The target is a DUF493 domain-containing protein from a Planctomycetota bacterium, possibly just one domain of it: MPALVEPLDGRPDIEYPCRWRYRVIGRDGLTLRAVVATLLGDREYTVADGNTSRSGKYRSIDLNVLVPDEDTRLSIFYQLSWHEDVAFVL

The starting design is a 66-residue minibinder: SSEEEEEEEMQELVDFIIEEPTSEMSLEELIEQLKEALEKQGKKNPAYKKVFEKVKELYKEQQEQQ

Here is the predicted structure of the unmutated complex.
């Protein structure tokens, strides 16, 4: 099978629906939780506190979202990563 | 200078991301997730490339020690 047919977007090995973990990093935990709540609304998700960086400048939260398809998984990634209060999403 | 402060903040962010444990994900799985993130956001946020390069370095070291 030539690698040339592999799609540049998406990961075909993921089966949906699934629970997807996002690690969201920013400077303020209450702000991060507010961003997540506004973005996700009534979707099924959980949030857990993560860690704080050595100087205290950064902190993480772990977000687990039930996503129905790849478009939703990627849309959430984009909306989180583009938010001005979010420094990084993994 | 402001450039030095920005680089220091960027390095602290990168270090935080790398040092934060994720026992549920192998380095190989992390590399695949970072490839997707880098493709989608790498031009907007330089942290993605820095993290990806560091994780690849760690993966190579792991393979050499096994």
């Amino acid at each position: 099978m030539p690698a040339l047919v592999e799609p540049l977007d998406g990961r075909p090995d993921i089966e949906y629906p699934c629970r997807w973990r996002y690690r969201v990093i920013g400077r303020d935990g209450l702000t991060l939780r507010a961003v997540v709540a506004t973005l996700l609304g009534d979707r099924e998700y959980t949030v857990a506190d993560g860690n704080t960086s050595r100087s205290g400048k950064y902190r993480s939260i772990d977000l687990n979202v039930l996503v129905p398809d790849e478009d939703t998984r990627l849309s959430i990634f984009y909306q989180l990563s583009w938010h001005e209060d979010v420094a990084f999403v993994l | 200078s402001s450039e030095e402060e920005e680089e220091e903040e960027m390095q602290e962010l990168v270090d935080f991301i790398i040092e934060e444990p994720t026992s549920e994900m192998s380095l190989e799985e992390l590399i695949e997730q970072l490839k997707e993130a880098l493709e989608k956001q790498g031009k907007k946020n330089p942290a993605y490339k820095k993290v990806f390069e560091k994780v690849k370095e760690l993966y190579k070291e792991q393979q050499e020690q096994q």

The site spans strands, loops and a helix of the target. The binder's first helix lies against the strands and an adjoining loop, around target Arg23, Ile25 and Asn51 through Ser60. Its second helix meets target Phe77, Tyr78 and Leu90, and its third covers target Phe88.

All structures and outcomes here are computed predictions, and none has been checked by experiment. Each round edits the working design, the best so far, and is judged against it. Residues belong to the binder unless marked as the target's.

## Round 1

The pair p.Pro21Asn + p.Lys35Arg is predicted to be advantageous, and both edits enter the working design. Pro21, at the end of the first helix, makes a backbone hydrogen bond to target Arg23. Asn21 only grazes target Arg23 and Leu90, and the Glu20 backbone takes over that bond. Position 35 has no lasting contact either way, and Leu30 loses its packing on target Leu90, so the contacts do not readily explain the gain.

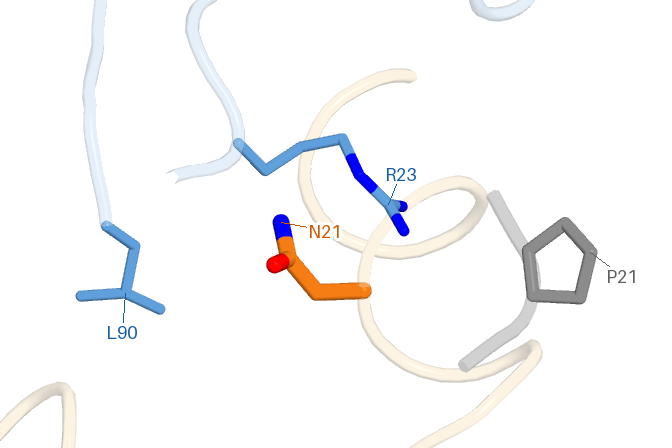
p.Pro21Asn near target Arg23 and Leu90 (blue), with the old side chain gray, the new one orange and the old binder overlaid on the new pose. The close-ups each come from a single predicted structure, whose polar contacts are dashed; the discussion ignores those that don't recur across predictions.

## Round 2

With p.Lys40Ile + p.Lys50Arg, the design is superior by the score, and both edits are kept. In the second helix, Lys40 touches target Leu74 and Tyr78, whereas Ile40 rests against target Phe77 and Tyr78. A branched hydrophobic side chain plausibly suits these aromatic rings better than a charged one. Position 50 stays off the interface.

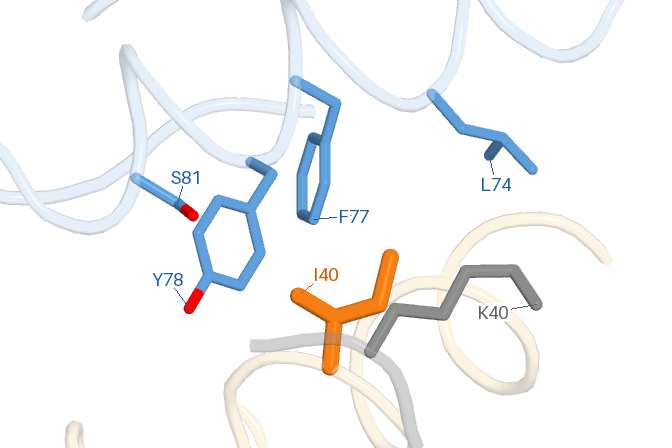
p.Lys40Ile beside target Leu74, Phe77, Tyr78 and Ser81.

## Round 3

Together, p.Gln33Leu + p.Gln41His are predicted to destabilize the complex. Leu33 packs against target Leu90, as glutamine does. His41 adds hydrogen bonds around target Ser81 and Trp82 but gives up Gln41's contact with target Phe77. The rigid ring may fit less comfortably, and extra hydrogen bonds evidently guarantee no gain.

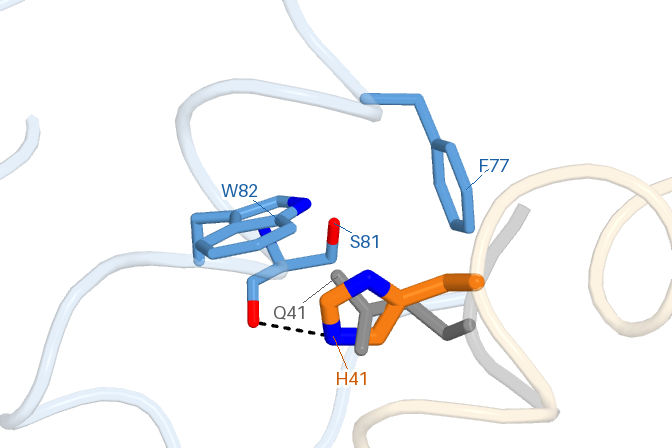
p.Gln41His with target Phe77, Ser81 and Trp82.

## Round 4

The combination p.Phe16Lys + p.Glu36Gln is predicted to be severely damaging. Phe16, in the first helix, nestles among target Ile25, Asn51 to Ser53 and Tyr58 to Ser60. Lysine retains only target Asn51, and the binder shifts position. Gln36 also trades a salt bridge to target Arg73 for a hydrogen bond. Losing the well-enclosed ring is probably the larger cost.

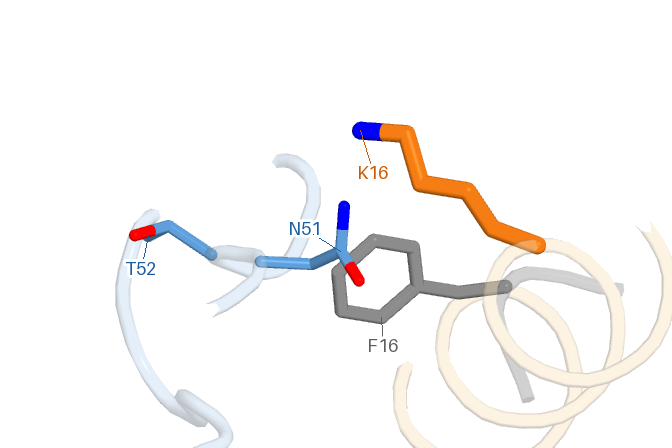
p.Phe16Lys near target Asn51 and Thr52, with the old binder overlaid on the new pose.

## Round 5

Making p.Leu13Val + p.Glu20Gln gives a design far inferior by the score. Val13 still touches target Tyr58 but no longer reaches target Ala87. Gln20 keeps the hydrogen bonds to target Asn51 and Ser60 while losing the salt bridge to target Arg23. Valine may leave the first helix underpacked, though the two effects cannot be separated.

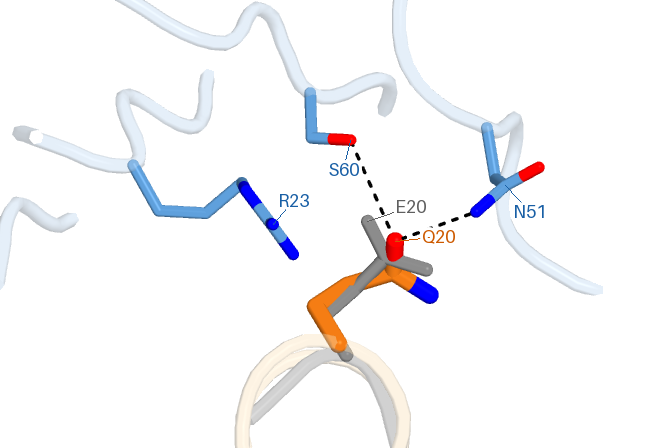
p.Glu20Gln among target Arg23, Asn51 and Ser60.

## Round 6

The edits p.Glu20Leu + p.Gln41Asn are predicted to be tolerated, with no gain, so the working design stands. Leu20 gives up glutamate's salt bridge and side-chain hydrogen bonds but reaches target Ile25, so hydrophobic packing may compensate. The shorter Asn41 still touches target Phe77 and hydrogen-bonds to target Ser81.

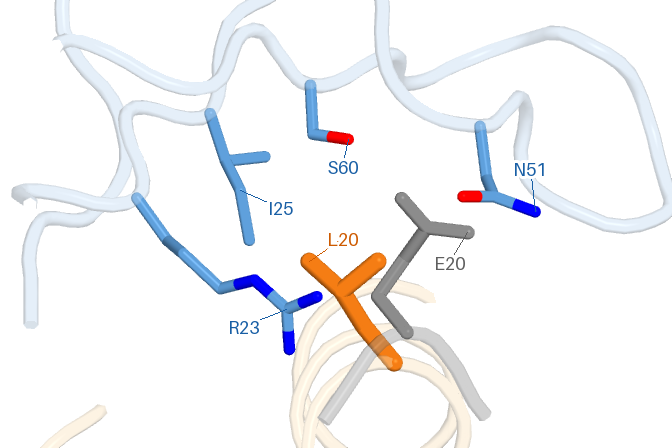
p.Glu20Leu with target Arg23, Ile25, Asn51 and Ser60.

## Round 7

After p.Glu36Ser + p.Lys44Gly, the design is about level by the score, and neither edit is kept. Ser36 loses the salt bridge to target Arg73 and the contact with target Leu74, while Gly44 leaves target Trp82. These second-helix contacts appear dispensable. Glu36 also sits near the like charge of target Glu70, which may offset its salt bridge.

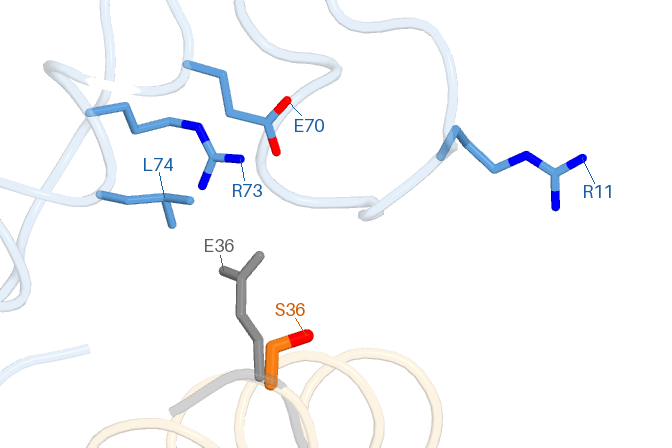
p.Glu36Ser near target Arg11, Glu70, Arg73 and Leu74.

## Round 8

The pair p.Glu12Asp + p.Glu24Lys is predicted to be neutral and is set aside. Asp12 holds on to target Ser55 and Tyr58 but, being shorter, misses target Ser53. In the loop after the first helix, Glu24 only brushes target Arg23, and Lys24 brings a positive charge near target Arg21. New contacts, including Ile17 against target Ile25, may balance these drawbacks.

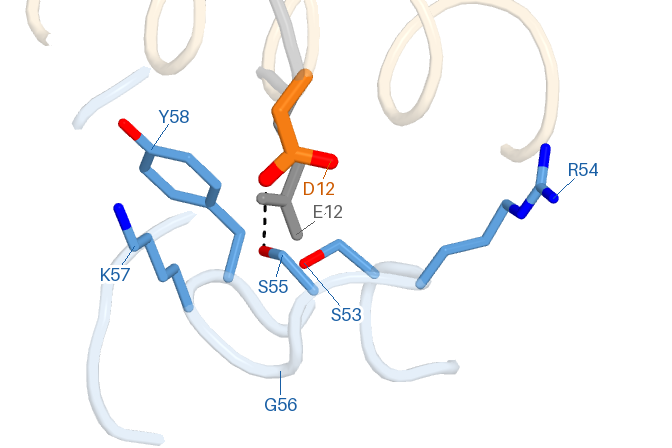
p.Glu12Asp beside the target loop from Ser53 to Tyr58.

## Round 9

Introducing p.Glu32Arg + p.Tyr48Leu is predicted to be damaging. Tyr48, in the third helix, lies against target Phe77 and Phe88 and hydrogen-bonds to the backbone of target Val89. Leucine, lacking both ring and hydroxyl, keeps only target Phe88. Arg32 also loses a salt bridge to target Arg11, but the tyrosine seems the more important loss.

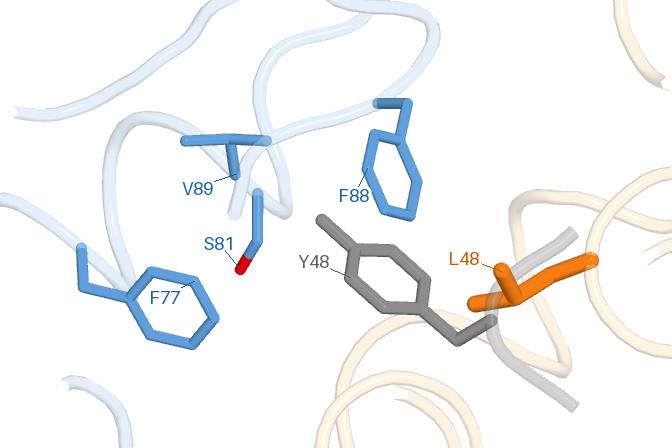
p.Tyr48Leu with target Phe77, Ser81, Phe88 and Val89.

## Round 10

Combined, p.Phe16Ala + p.Glu20Gln are predicted to destabilize the complex greatly. Of the phenylalanine's many neighbours, alanine touches only target Tyr58. Gln20 loses the salt bridge to target Arg23 and the hydrogen bond to target Ser60. A methyl group probably leaves the ring's pocket largely empty, though glutamine may share the blame.

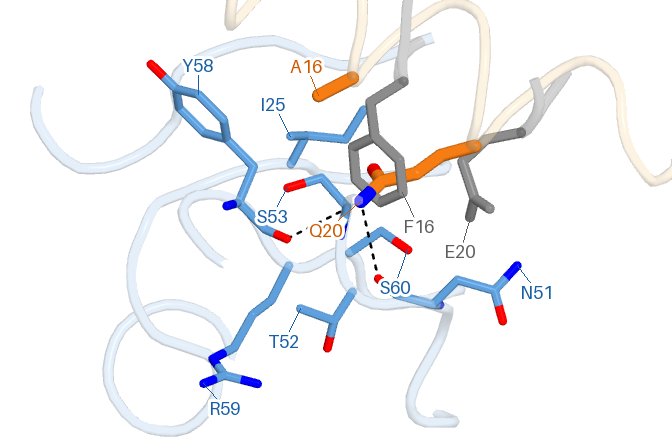
p.Phe16Ala + p.Glu20Gln among target Ile25, Asn51, Tyr58 and Ser60.

## Round 11

With p.Glu9Leu + p.Glu32Val, little changes by the score, and the working design stays. Leu9 forfeits salt bridges to target Arg27 and Lys57, yet still leans on that lysine and keeps its backbone bond to target Tyr58. Val32 packs against target Arg11, whose salt bridge passes to Glu36. Such charge pairs may add little because water competes for them.

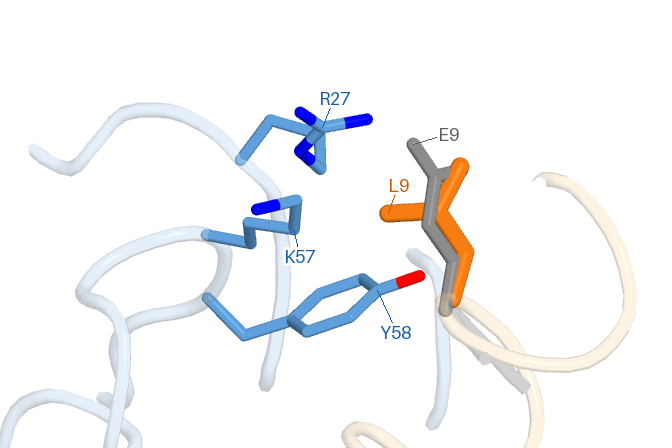
p.Glu9Leu beside target Arg27, Lys57 and Tyr58.

## Round 12

The edits p.Glu32Arg + p.Gln41Asn are predicted to be tolerated, without benefit, and are not adopted. Position 32 moves from target Arg11 to target Pro12, while Asn41 stays bonded to target Ser81 but leaves target Phe77. Since Arg32 passes here, suspicion for round 9 falls more heavily on the loss of Tyr48.

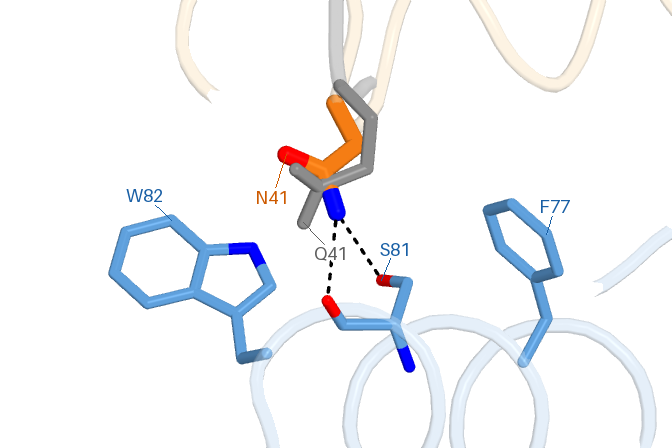
p.Gln41Asn near target Phe77, Ser81 and Trp82.

## Round 13

A design carrying p.Leu34Met + p.Ala37Leu is inferior by the score. Ala37 sits against target Phe77, and leucine additionally reaches target Leu4 and Tyr78. Position 34 switches from target Leu90 to target Phe88. The binder moves, breaking Glu36's salt bridge to target Arg73, which suggests that this face of the second helix has little room for added bulk.

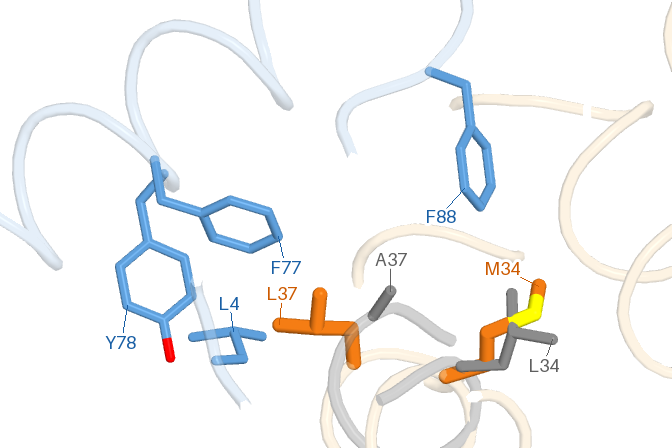
p.Leu34Met + p.Ala37Leu with target Leu4, Phe77, Tyr78 and Phe88, the old binder overlaid on the new pose.

## Round 14

The pair p.Glu20Arg + p.Asn21Trp is predicted to be damaging. Arg20 finds a salt bridge to target Asp62 but abandons target Arg23 and Asn51. Trp21 spreads over target Arg23, Ile25, Phe88 and Leu90, where asparagine makes scant contact. A positive charge near target Arg23, or crowding by the large ring, may outweigh that new packing.

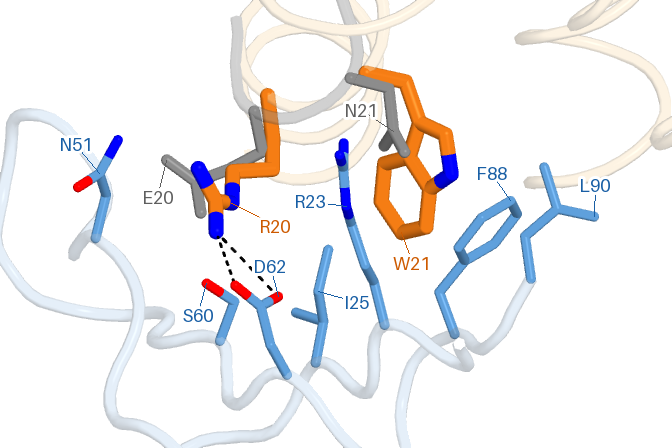
p.Glu20Arg + p.Asn21Trp among target Arg23, Ile25, Asp62, Phe88 and Leu90.

## Round 15

Applying p.Phe16His + p.Gln41Glu is predicted to destabilize the complex. His16 contacts only target Asn51, while Glu41 keeps target Ser81 and loses target Phe77. Histidine is aromatic but smaller and more polar than phenylalanine. Alongside lysine and alanine, it suggests that position 16 needs both size and hydrophobicity.

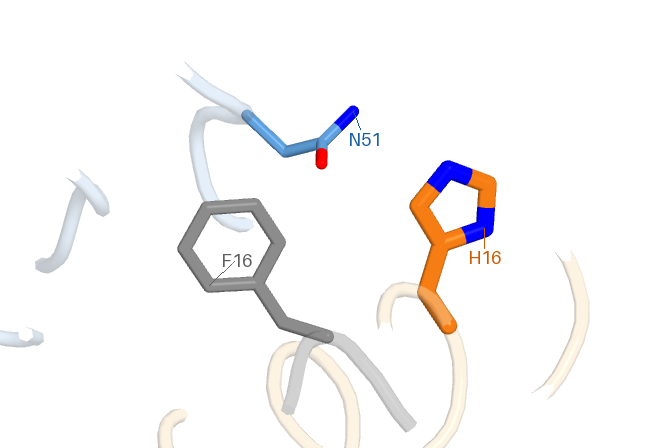
p.Phe16His beside target Asn51, with the old binder overlaid on the new pose.

## Round 16

The combination p.Glu36Lys + p.Gln41Glu comes out about even by the score and is not kept. Position 36 leaves target Arg73 and Leu74 for target Leu4 and Val5, and Glu41 merely skims target Ser81 and its neighbours. Fresh contacts with the target's N-terminal stretch may make up for looser packing on its helix.

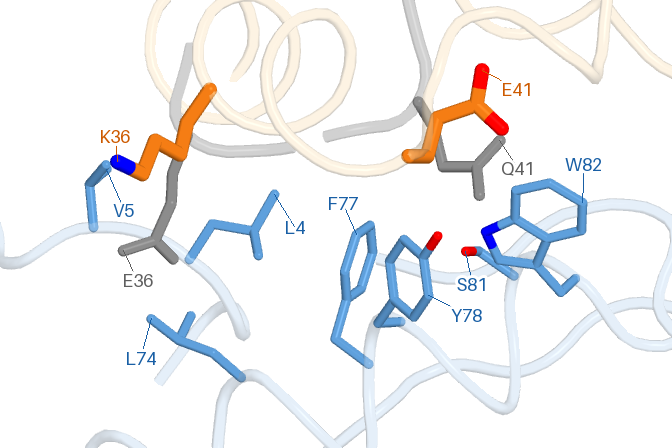
p.Glu36Lys + p.Gln41Glu with target Leu4, Val5, Leu74, Phe77 and Ser81.

## Round 17

Together, p.Glu24Asp + p.Gln33Leu are predicted to stabilize the complex, and both join the working design. Where Glu24 hardly meets the target, Asp24 forms salt bridges with target Arg21 and Arg23. The shorter side chain seems to place its charge better. Leu33 keeps the contact with target Leu90 and makes it more hydrophobic. It also appears in the losing pair of round 3, so aspartate is the likelier contributor, though neither edit is tested alone.

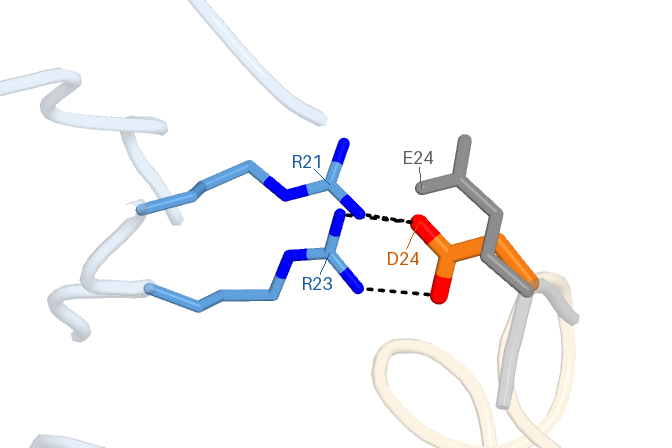
p.Glu24Asp beside target Arg21 and Arg23.

## Round 18

The edits p.Glu20Leu + p.Asn21Leu are predicted to be tolerated but bring no advance, leaving the working design unchanged. Leu20 exchanges hydrogen bonds to target Arg23, Asn51 and Ser60 for contact with target Ile25, and Leu21 settles against target Leu90. As in round 6, hydrophobic packing appears to substitute for polar contacts.

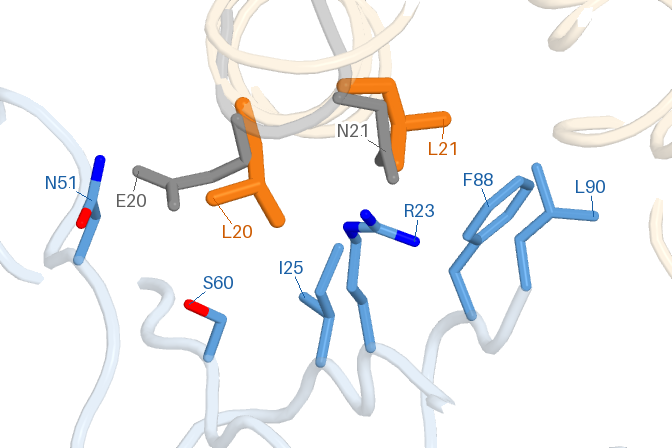
p.Glu20Leu + p.Asn21Leu near target Arg23, Ile25, Asn51, Ser60 and Leu90.

## Round 19

With p.Ile17Leu + p.Val51Ile, the design is inferior by the score. Leu17 touches target Ile25 and Phe88 just as isoleucine does, and Ile51, in the third helix, meets target Phe88 more fully than valine. The contacts do not explain the decline, although a poorer fit around that ring is possible.

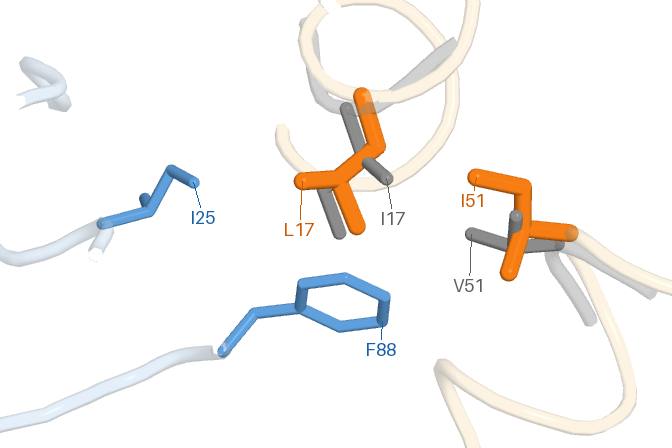
p.Ile17Leu + p.Val51Ile with target Ile25 and Phe88.

## The resulting design

The best design comes from round 17 and carries p.Pro21Asn + p.Glu24Asp + p.Gln33Leu + p.Lys35Arg + p.Lys40Ile + p.Lys50Arg. It is far superior to the start by the score, and its interface is predicted with confidence.

Its sequence is: SSEEEEEEEMQELVDFIIEENTSDMSLEELIELLREALEIQGKKNPAYKRVFEKVKELYKEQQEQQ

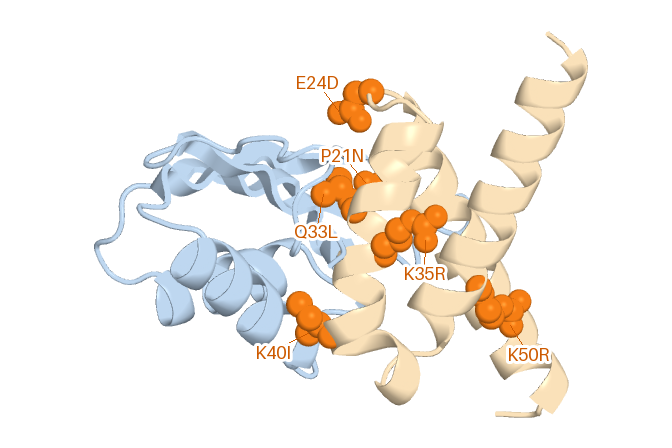
The whole final complex, with the target pale blue, the binder pale orange and side chains that differ from the start as orange spheres.

## What this target wants

Because the edits come in pairs, the roles of single residues are inferences. The predictions favor a closely fitted hydrophobic core: Phe16 in the pocket by target Ile25 and Tyr58, Leu13 and Ile17 beside it, and Tyr48 across target Phe77 and Phe88. Around that core, they favor a short acid at position 24 for target Arg21 and Arg23, a branched hydrophobic residue at 40 for target Phe77 and Tyr78, and a small residue at 37 with leucine at 34.

Positions 9, 12, 32, 36 and 44 look forgiving. Position 20 accepts glutamate or leucine, and 41 accepts either glutamine or asparagine. The predictions argue against a small or polar residue at 16, shortening Leu13, removing the ring at 48, pairing arginine at 20 with tryptophan at 21, and adding bulk where the binder already fits against target Phe77 and Phe88.